Biochemist: The target is a stress-response A/B barrel domain-containing protein from Verrucomicrobiota, perhaps just one domain of it. The binder, a 90-residue minibinder, covers a surface built from helices and strands, with oily patches among charged side chains. These are the two chains.
Target: MKKYLLLAFTALLSSCATIAPPAKSGTVDHVVMFWQKNPGNQEDRKKITDAMDRLRVIEGVQFLDYGTAVSSDRPVVDDSFDVALLVRFTDVAALHAYEADPRHVKEVKEVLLPLTKKIQVYDFTR
Starting binder: MDELIEKIIEKGIKEVLKRYPDLKDYDVEKYELIDVEEGEDYFIVEFNAFLRDKSGKVEVYFIVVGVKKDPDTGEIVNLFSFVGKEELEQ

Structural biologist: On the target, the oily part includes V105, V108, L113 and P114, and the charges include K37, E99 and K109. The starting binder lays strand residues Y42, I44, F80 and F82 over this surface, while R19 and D41 form salt bridges at its edges. Everything we discuss, structures and effects alike, is what a structure prediction model expects, and real binding may differ.

Biochemist: Then take the first round: P21G in a loop, with N78S and K85L on strand 4. I'm thinking about all three for the binder. Worth it?

Structural biologist: Not for binding; no real change is expected, so the baseline stays as it is. P21 has no steady target contact before or after, and N78 only brushes K118 and I119. K85 loses more: its backbone H-bond with A100 and its packing on A100 and P102 shrink to a light touch from L85. R19 and Y20 pick up contacts with H96, which may offset that.

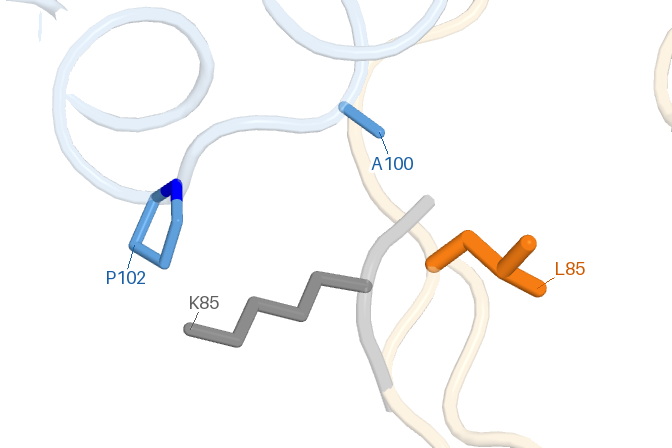
K85L beside target residues A100 and P102, with the old side chain in gray, the new one in orange and the target in blue. Dashes in these pictures mark polar contacts in a single prediction; a bond that most other predictions lack is treated as absent in the text.

Biochemist: Next round, on the same baseline: E37D on strand 1, Y42W on strand 2 and K68R on strand 3. Do they help or hurt?

Structural biologist: They help, by a plain predicted margin, and all three carry forward. D37 now packs on K109 and forms a salt bridge with it, where E37 barely reached. W42 keeps Y42's packing on L113 and P114 and adds K109, plausibly because its ring system is larger. R68 keeps its side-chain H-bonds to the backbone of L113 and T116, though it is still a positive charge near K37. The round can't say which replacement matters most.

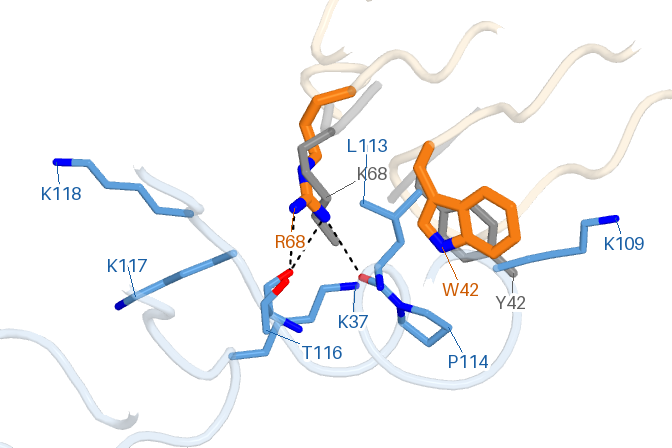
Y42W and K68R near target residues K37, K109, L113, P114, T116, K117 and K118.

Biochemist: With those in the baseline, the next round is L79F, F82Q and V83I, all on strand 4. Do they raise, lower or preserve binding to the target?

Structural biologist: They lower it, and the predicted drop is large. F82 packs on E99, A100 and H104; Q82 only grazes E99 and V105. My inference is that a polar amide is a poor stand-in for an aromatic ring here. F79 actually gains packing on L113 and I119, and V83 had little contact to lose. The baseline is unchanged.

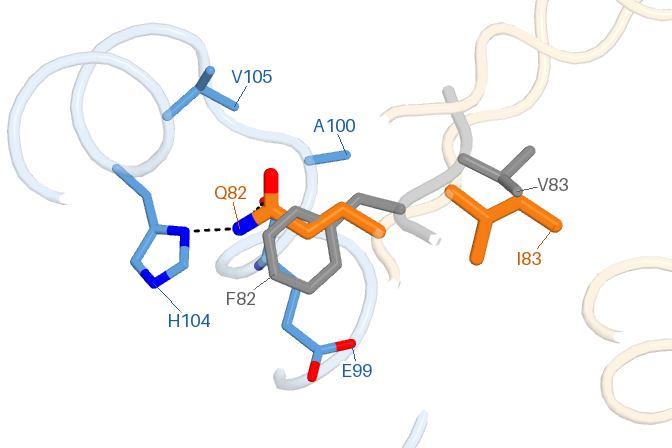
F82Q and V83I near target residues E99, A100, H104 and V105.

Biochemist: The next round has V28S on strand 1, E46Q on strand 2 and F82H on strand 4. Does binding survive them intact?

Structural biologist: No, it weakens in the prediction, plainly though not drastically. Q46 has no steady contact, whereas E46 forms a salt bridge with K109; a neutral side chain can't replace that charge pairing. H82 still packs on E99 and A100 and H-bonds to the backbone of E99, but loses H104. Residue 28 doesn't touch the target either way. The baseline holds.

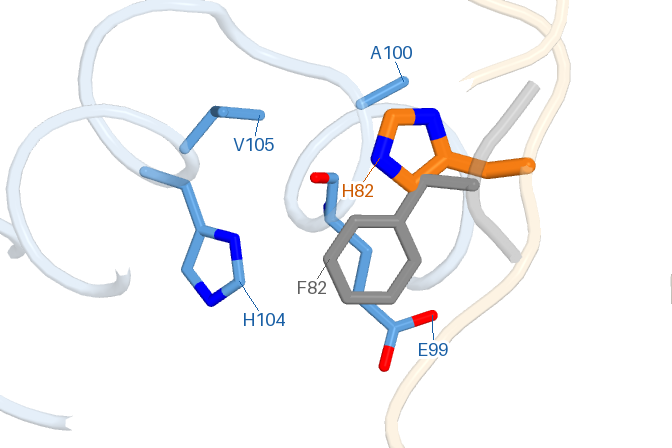
F82H near target residues E99, A100, H104 and V105.

Biochemist: I'm thinking about Y20N in the loop after helix 1, with F80V and F82T on strand 4. Worth it?

Structural biologist: Probably not; binding is predicted to fall a long way, so none is kept. The model can't place this version reliably, so its new contacts can't be read. In the baseline, Y20 packs on H96, F80 on V108, and F82 on E99, A100 and H104. All three replacements are smaller and give up an aromatic ring, which may leave too little to hold the binder in place.

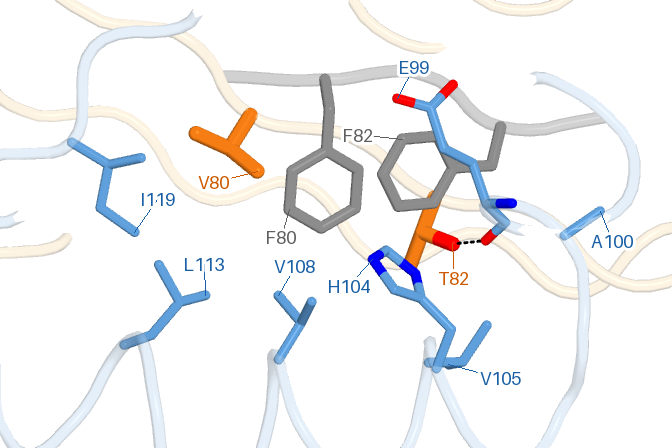
F80V and F82T near target residues E99, A100, H104, V105, V108, L113 and I119.

Biochemist: Now R19E on helix 1, D37E on strand 1 and W42Y on strand 2. Do they help or hurt?

Structural biologist: They hurt, with a plain predicted loss, and the baseline stays. R19 pairs with the target's E99; E19 is negative too, so that attraction is gone, leaving an H-bond to H96. E37 loses the salt bridge with K109, and Y42 keeps L113 and P114 but drops K109. Some packing by F80 and F82 is gained, evidently without making up the difference.

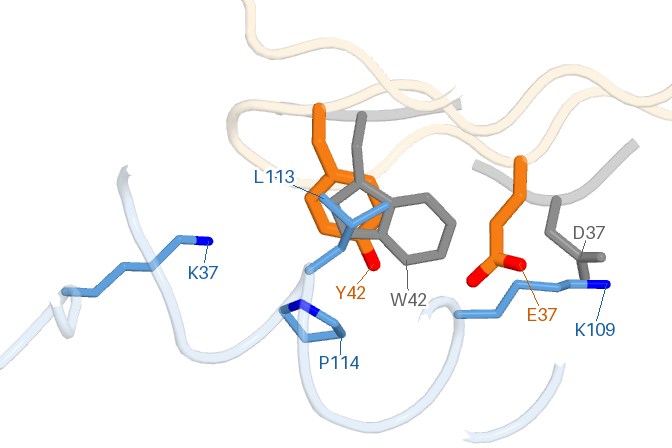
D37E and W42Y near target residues K37, K109, L113 and P114.

Biochemist: The next round stays on strand 4: F80W, F82L and G84R. Do they raise, lower or preserve binding?

Structural biologist: They lower it, by a large predicted margin, and the baseline is kept. W80 still packs on V108, and R84 gains a side-chain H-bond to the backbone of A100. L82 keeps E99 and A100 but loses H104. The flat aromatic face lost at 82 may be part of the cause, but these contacts don't fully explain so large a drop.

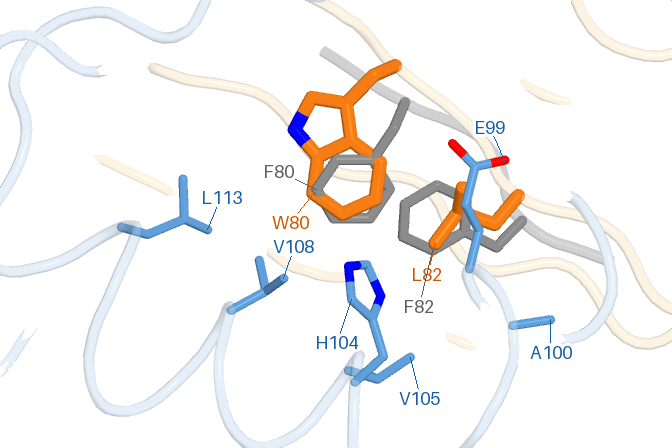
F80W and F82L near target residues E99, A100, H104, V105, V108 and L113.

Biochemist: G84R comes up again in the next round, this time with G66F on strand 3 and G74N in a loop. Does binding survive intact?

Structural biologist: Yes, and it is predicted to improve plainly, so all three join the baseline. G66 has no side chain to offer; F66 packs on V105, V108, K109 and L113, a large nonpolar ring on a largely nonpolar patch. R84 H-bonds to the backbone of A100 and packs on A100 and P102. N74 has no steady contact. D37 loses its salt bridge with K109. F66 and R84 arrive together, so the credit can't be divided.

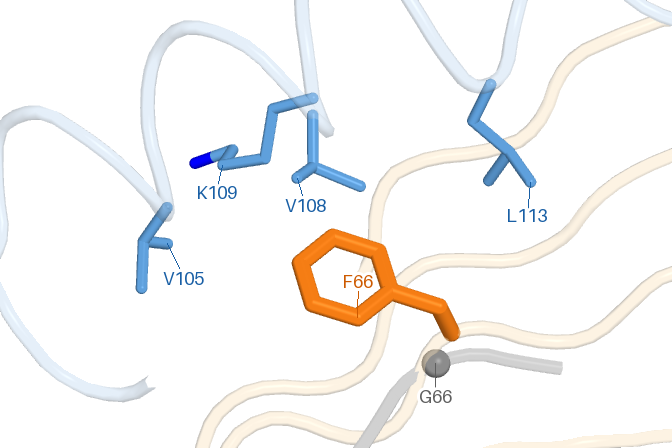
G66F near target residues V105, V108, K109 and L113.

Biochemist: On that new baseline, I'm thinking about E46Q on strand 2, I63V on strand 3 and F82H on strand 4. Worth it?

Structural biologist: Probably not; a large fall in binding is predicted, and the baseline stands. Q46 loses the salt bridge with K109, and H82 keeps only A100 of F82's three partners. The whole binder also shifts, and F66 lets go of K109 and L113. Residue 63 makes no steady contact either way. A more polar ring at 82 may fit this spot poorly, though the shift blurs the cause.

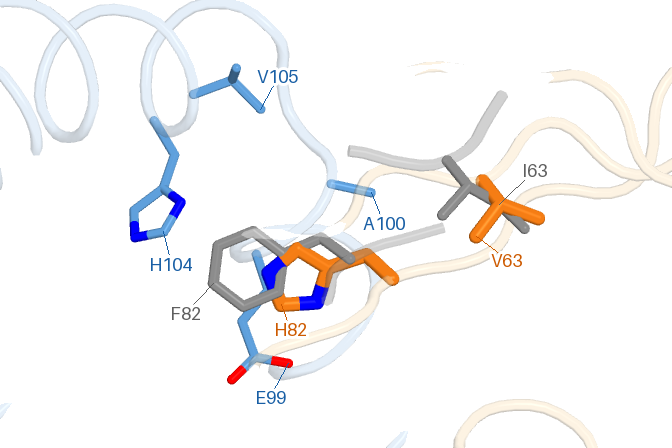
I63V and F82H near target residues E99, A100, H104 and V105.

Biochemist: The next round keeps E46Q and I63V but pairs them with F43V on strand 2, leaving F82 alone. Do they help or hurt?

Structural biologist: They hurt, with a plain predicted loss, so nothing is carried forward. Q46 barely touches V105 and again can't supply the charge that pairs with K109. F43 had only a light touch on L113, which V43 loses. D37 regains its salt bridge with K109, but F80 loses V108 and R84 loses its packing on A100.

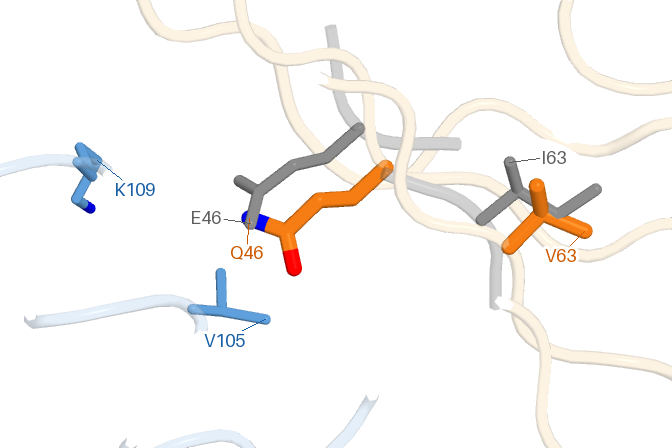
E46Q and I63V near target residues V105 and K109.

Biochemist: Now D41E in a loop, W42F on strand 2 and F82R on strand 4. Do they raise, lower or preserve binding?

Structural biologist: They lower it, by a large predicted margin, and the baseline is untouched. The model again gives no dependable placement, so the new contacts are unknown. What is at stake is D41's salt bridge with K37, W42's packing on L113 and P114, and F82's on E99, A100 and H104. R82 puts a charge where a nonpolar ring sat, a likely contributor, but not one this round isolates.

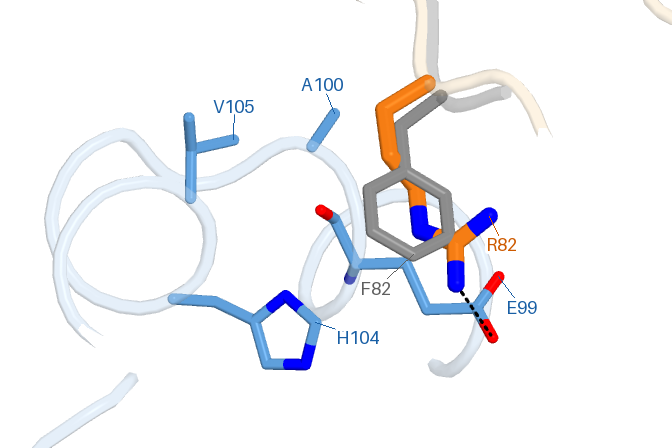
F82R near target residues E99, A100, H104 and V105.

Biochemist: The next round is Y61W on strand 3, with F82H and R84I on strand 4. Does binding survive them intact?

Structural biologist: No, it weakens a great deal in the prediction, and the baseline stays. H82 packs only on E99. I84 still packs on A100 but loses P102 and the H-bond to the backbone of A100, which an isoleucine side chain can't make. E46 also loses its salt bridge with K109. Residue 61 has no steady contact before or after.

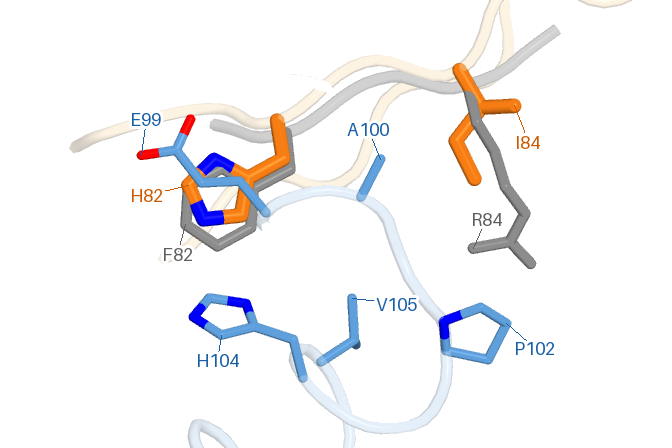
F82H and R84I near target residues E99, A100, P102, H104 and V105.

Biochemist: I'm thinking about R19K on helix 1, D41T in the loop and W42N on strand 2. Worth it?

Structural biologist: Probably not; binding is predicted to fall far, and all three are dropped. K19 keeps the salt bridge with E99, so that contact doesn't account for the loss. T41 trades a salt bridge with K37 for an H-bond, and N42 keeps L113 but loses P114. A small polar side chain likely covers that oily patch less well than tryptophan does.

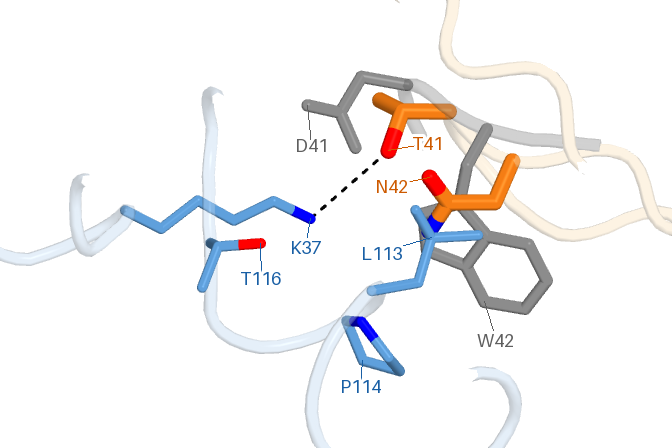
D41T and W42N near target residues K37, L113, P114 and T116.

Biochemist: Next come D35S on strand 1, I44L on strand 2 and F82Y on strand 4. Do they help or hurt?

Structural biologist: They hurt, and the predicted loss is large; the baseline holds. Y82 still packs on E99 and A100 and swaps H104 for V105, so its own contacts look respectable. L44 fares worse, losing L113 and keeping only a light touch on K109. The binder shifts as well, and W42 loses P114. The contacts don't show which replacement starts this.

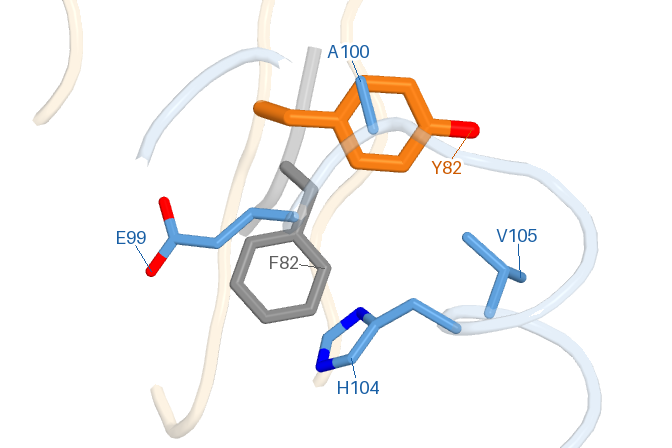
F82Y near target residues E99, A100, H104 and V105.

Biochemist: Now D41E in the loop, E46D on strand 2 and R68A on strand 3. Do they raise, lower or preserve binding?

Structural biologist: They lower it, again by a large predicted margin, so the baseline remains. A68 has no steady contact, whereas R68 H-bonds to T116 and to the backbone of L113 and T116, and packs on L113 and K117. Alanine is too small and nonpolar to do that, a likely part of the loss. E41 packs on K37 without the salt bridge, while D46 keeps its own with K109.

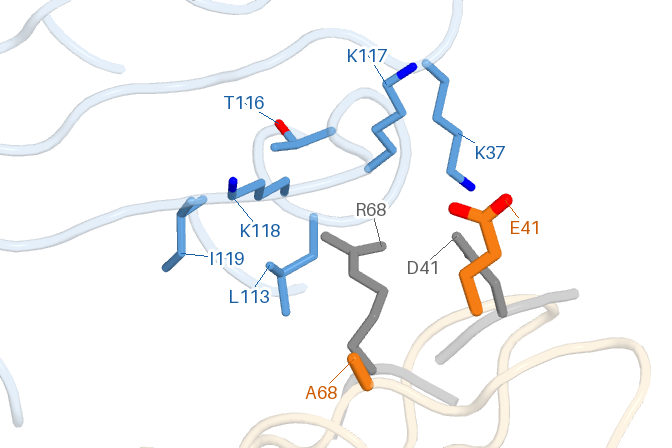
D41E and R68A near target residues K37, L113, T116, K117, K118 and I119.

Biochemist: The next round is Y20R and D41A, both in loops, with F80M on strand 4. Does binding survive intact?

Structural biologist: No, it is predicted to weaken greatly, and the baseline is kept. R20 barely reaches H96, where Y20 packs. A41 has no charge to pair with K37, and M80 loses V108. R19's salt bridge with E99 goes too. Several contacts fail at once, so no single replacement can be blamed.

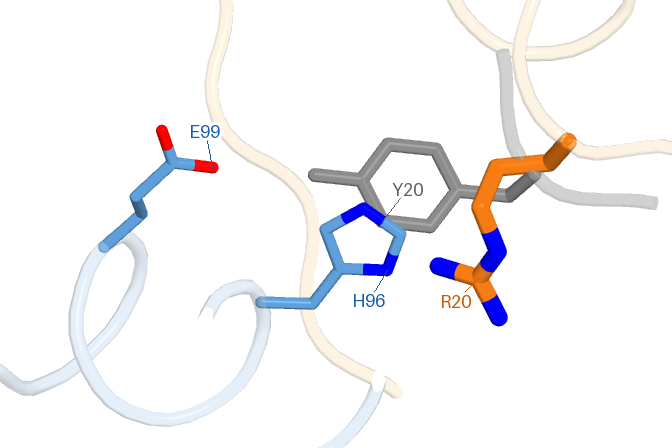
Y20R near target residues H96 and E99.

Biochemist: I'm thinking about W42Y on strand 2, V64S on strand 3 and R84Q on strand 4. Worth it?

Structural biologist: Probably not; a plain fall in binding is predicted, and the baseline stays. Y42 keeps L113 but loses P114. S64 drops V64's packing on V105, as a small polar side chain might. Q84 only grazes A100. The binder shifts too, and F82 loses E99 and H104 without being changed itself.

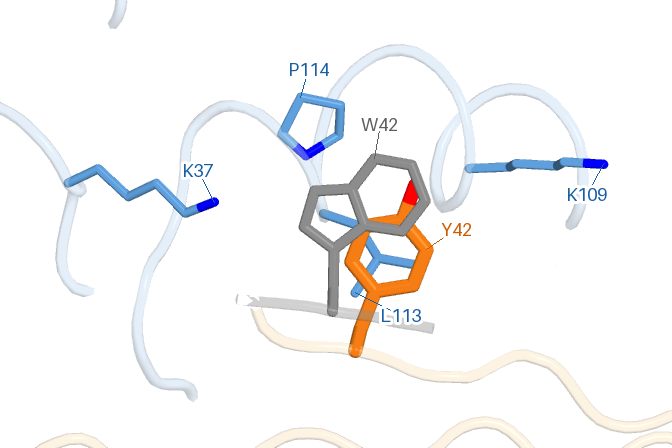
W42Y near target residues K37, K109, L113 and P114.

Biochemist: And R19L on helix 1, I44T on strand 2 and F82M on strand 4: do they help or hurt?

Structural biologist: They hurt, by a large predicted margin, and none is kept. M82 still packs on E99, A100 and H104, so those contacts don't explain the fall. L19 packs on H96 but, being uncharged, can't pair with E99. T44 keeps K109 and loses L113. Y20 and F80 also lose their packing on H96 and V108.

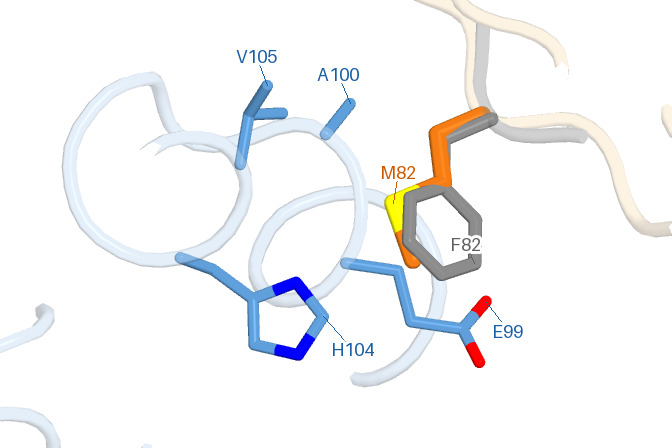
F82M near target residues E99, A100, H104 and V105.

Biochemist: So which design is the overall best?

Structural biologist: The baseline set by G66F, G74N and G84R, which also carries E37D, Y42W and K68R. Its binding is predicted to be far better than the starting binder's.
Final binder: MDELIEKIIEKGIKEVLKRYPDLKDYDVEKYELIDVDEGEDWFIVEFNAFLRDKSGKVEVYFIVVFVRKDPDTNEIVNLFSFVRKEELEQ

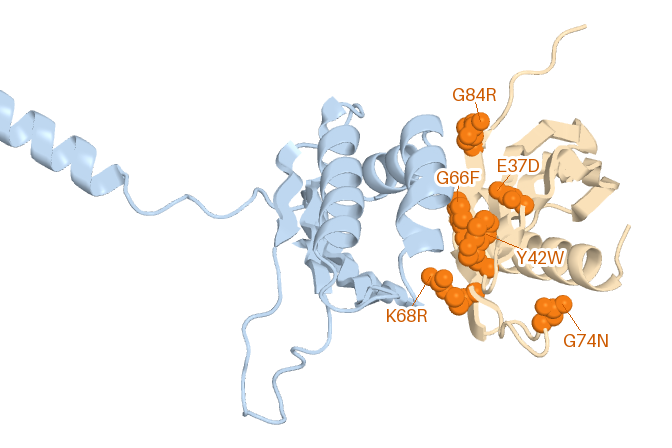
The whole final complex, target in pale blue and binder in pale orange, with side chains that differ from the start as orange spheres.

Biochemist: What does this target want from a binder, then?

Structural biologist: The predictions favor large nonpolar side chains across the middle. Phenylalanine at 82 is the clearest case: Q, H, T, L, R, Y and M all appear in rounds that lose, though always with other replacements. Tryptophan at 42 and phenylalanine at 80 follow the same pattern, as does isoleucine at 44. F66 belongs to a winning round, but was never tested alone.

Around that core, the predictions favor charges that match the target's: R19 facing E99, D41 facing K37 and E46 facing K109. Keeping the charge may not be enough, since rounds with R19K and D41E also lose. Arginine at 68 and 84 can reach the target's backbone, and Y20 covers H96.

What to avoid is small or polar side chains in the oily center, and lost or reversed charges at the edge. K85 looks more forgiving, since its round with K85L comes out about even. Because replacements were made in threes, these are leanings, and testing them one at a time would be the way to separate them.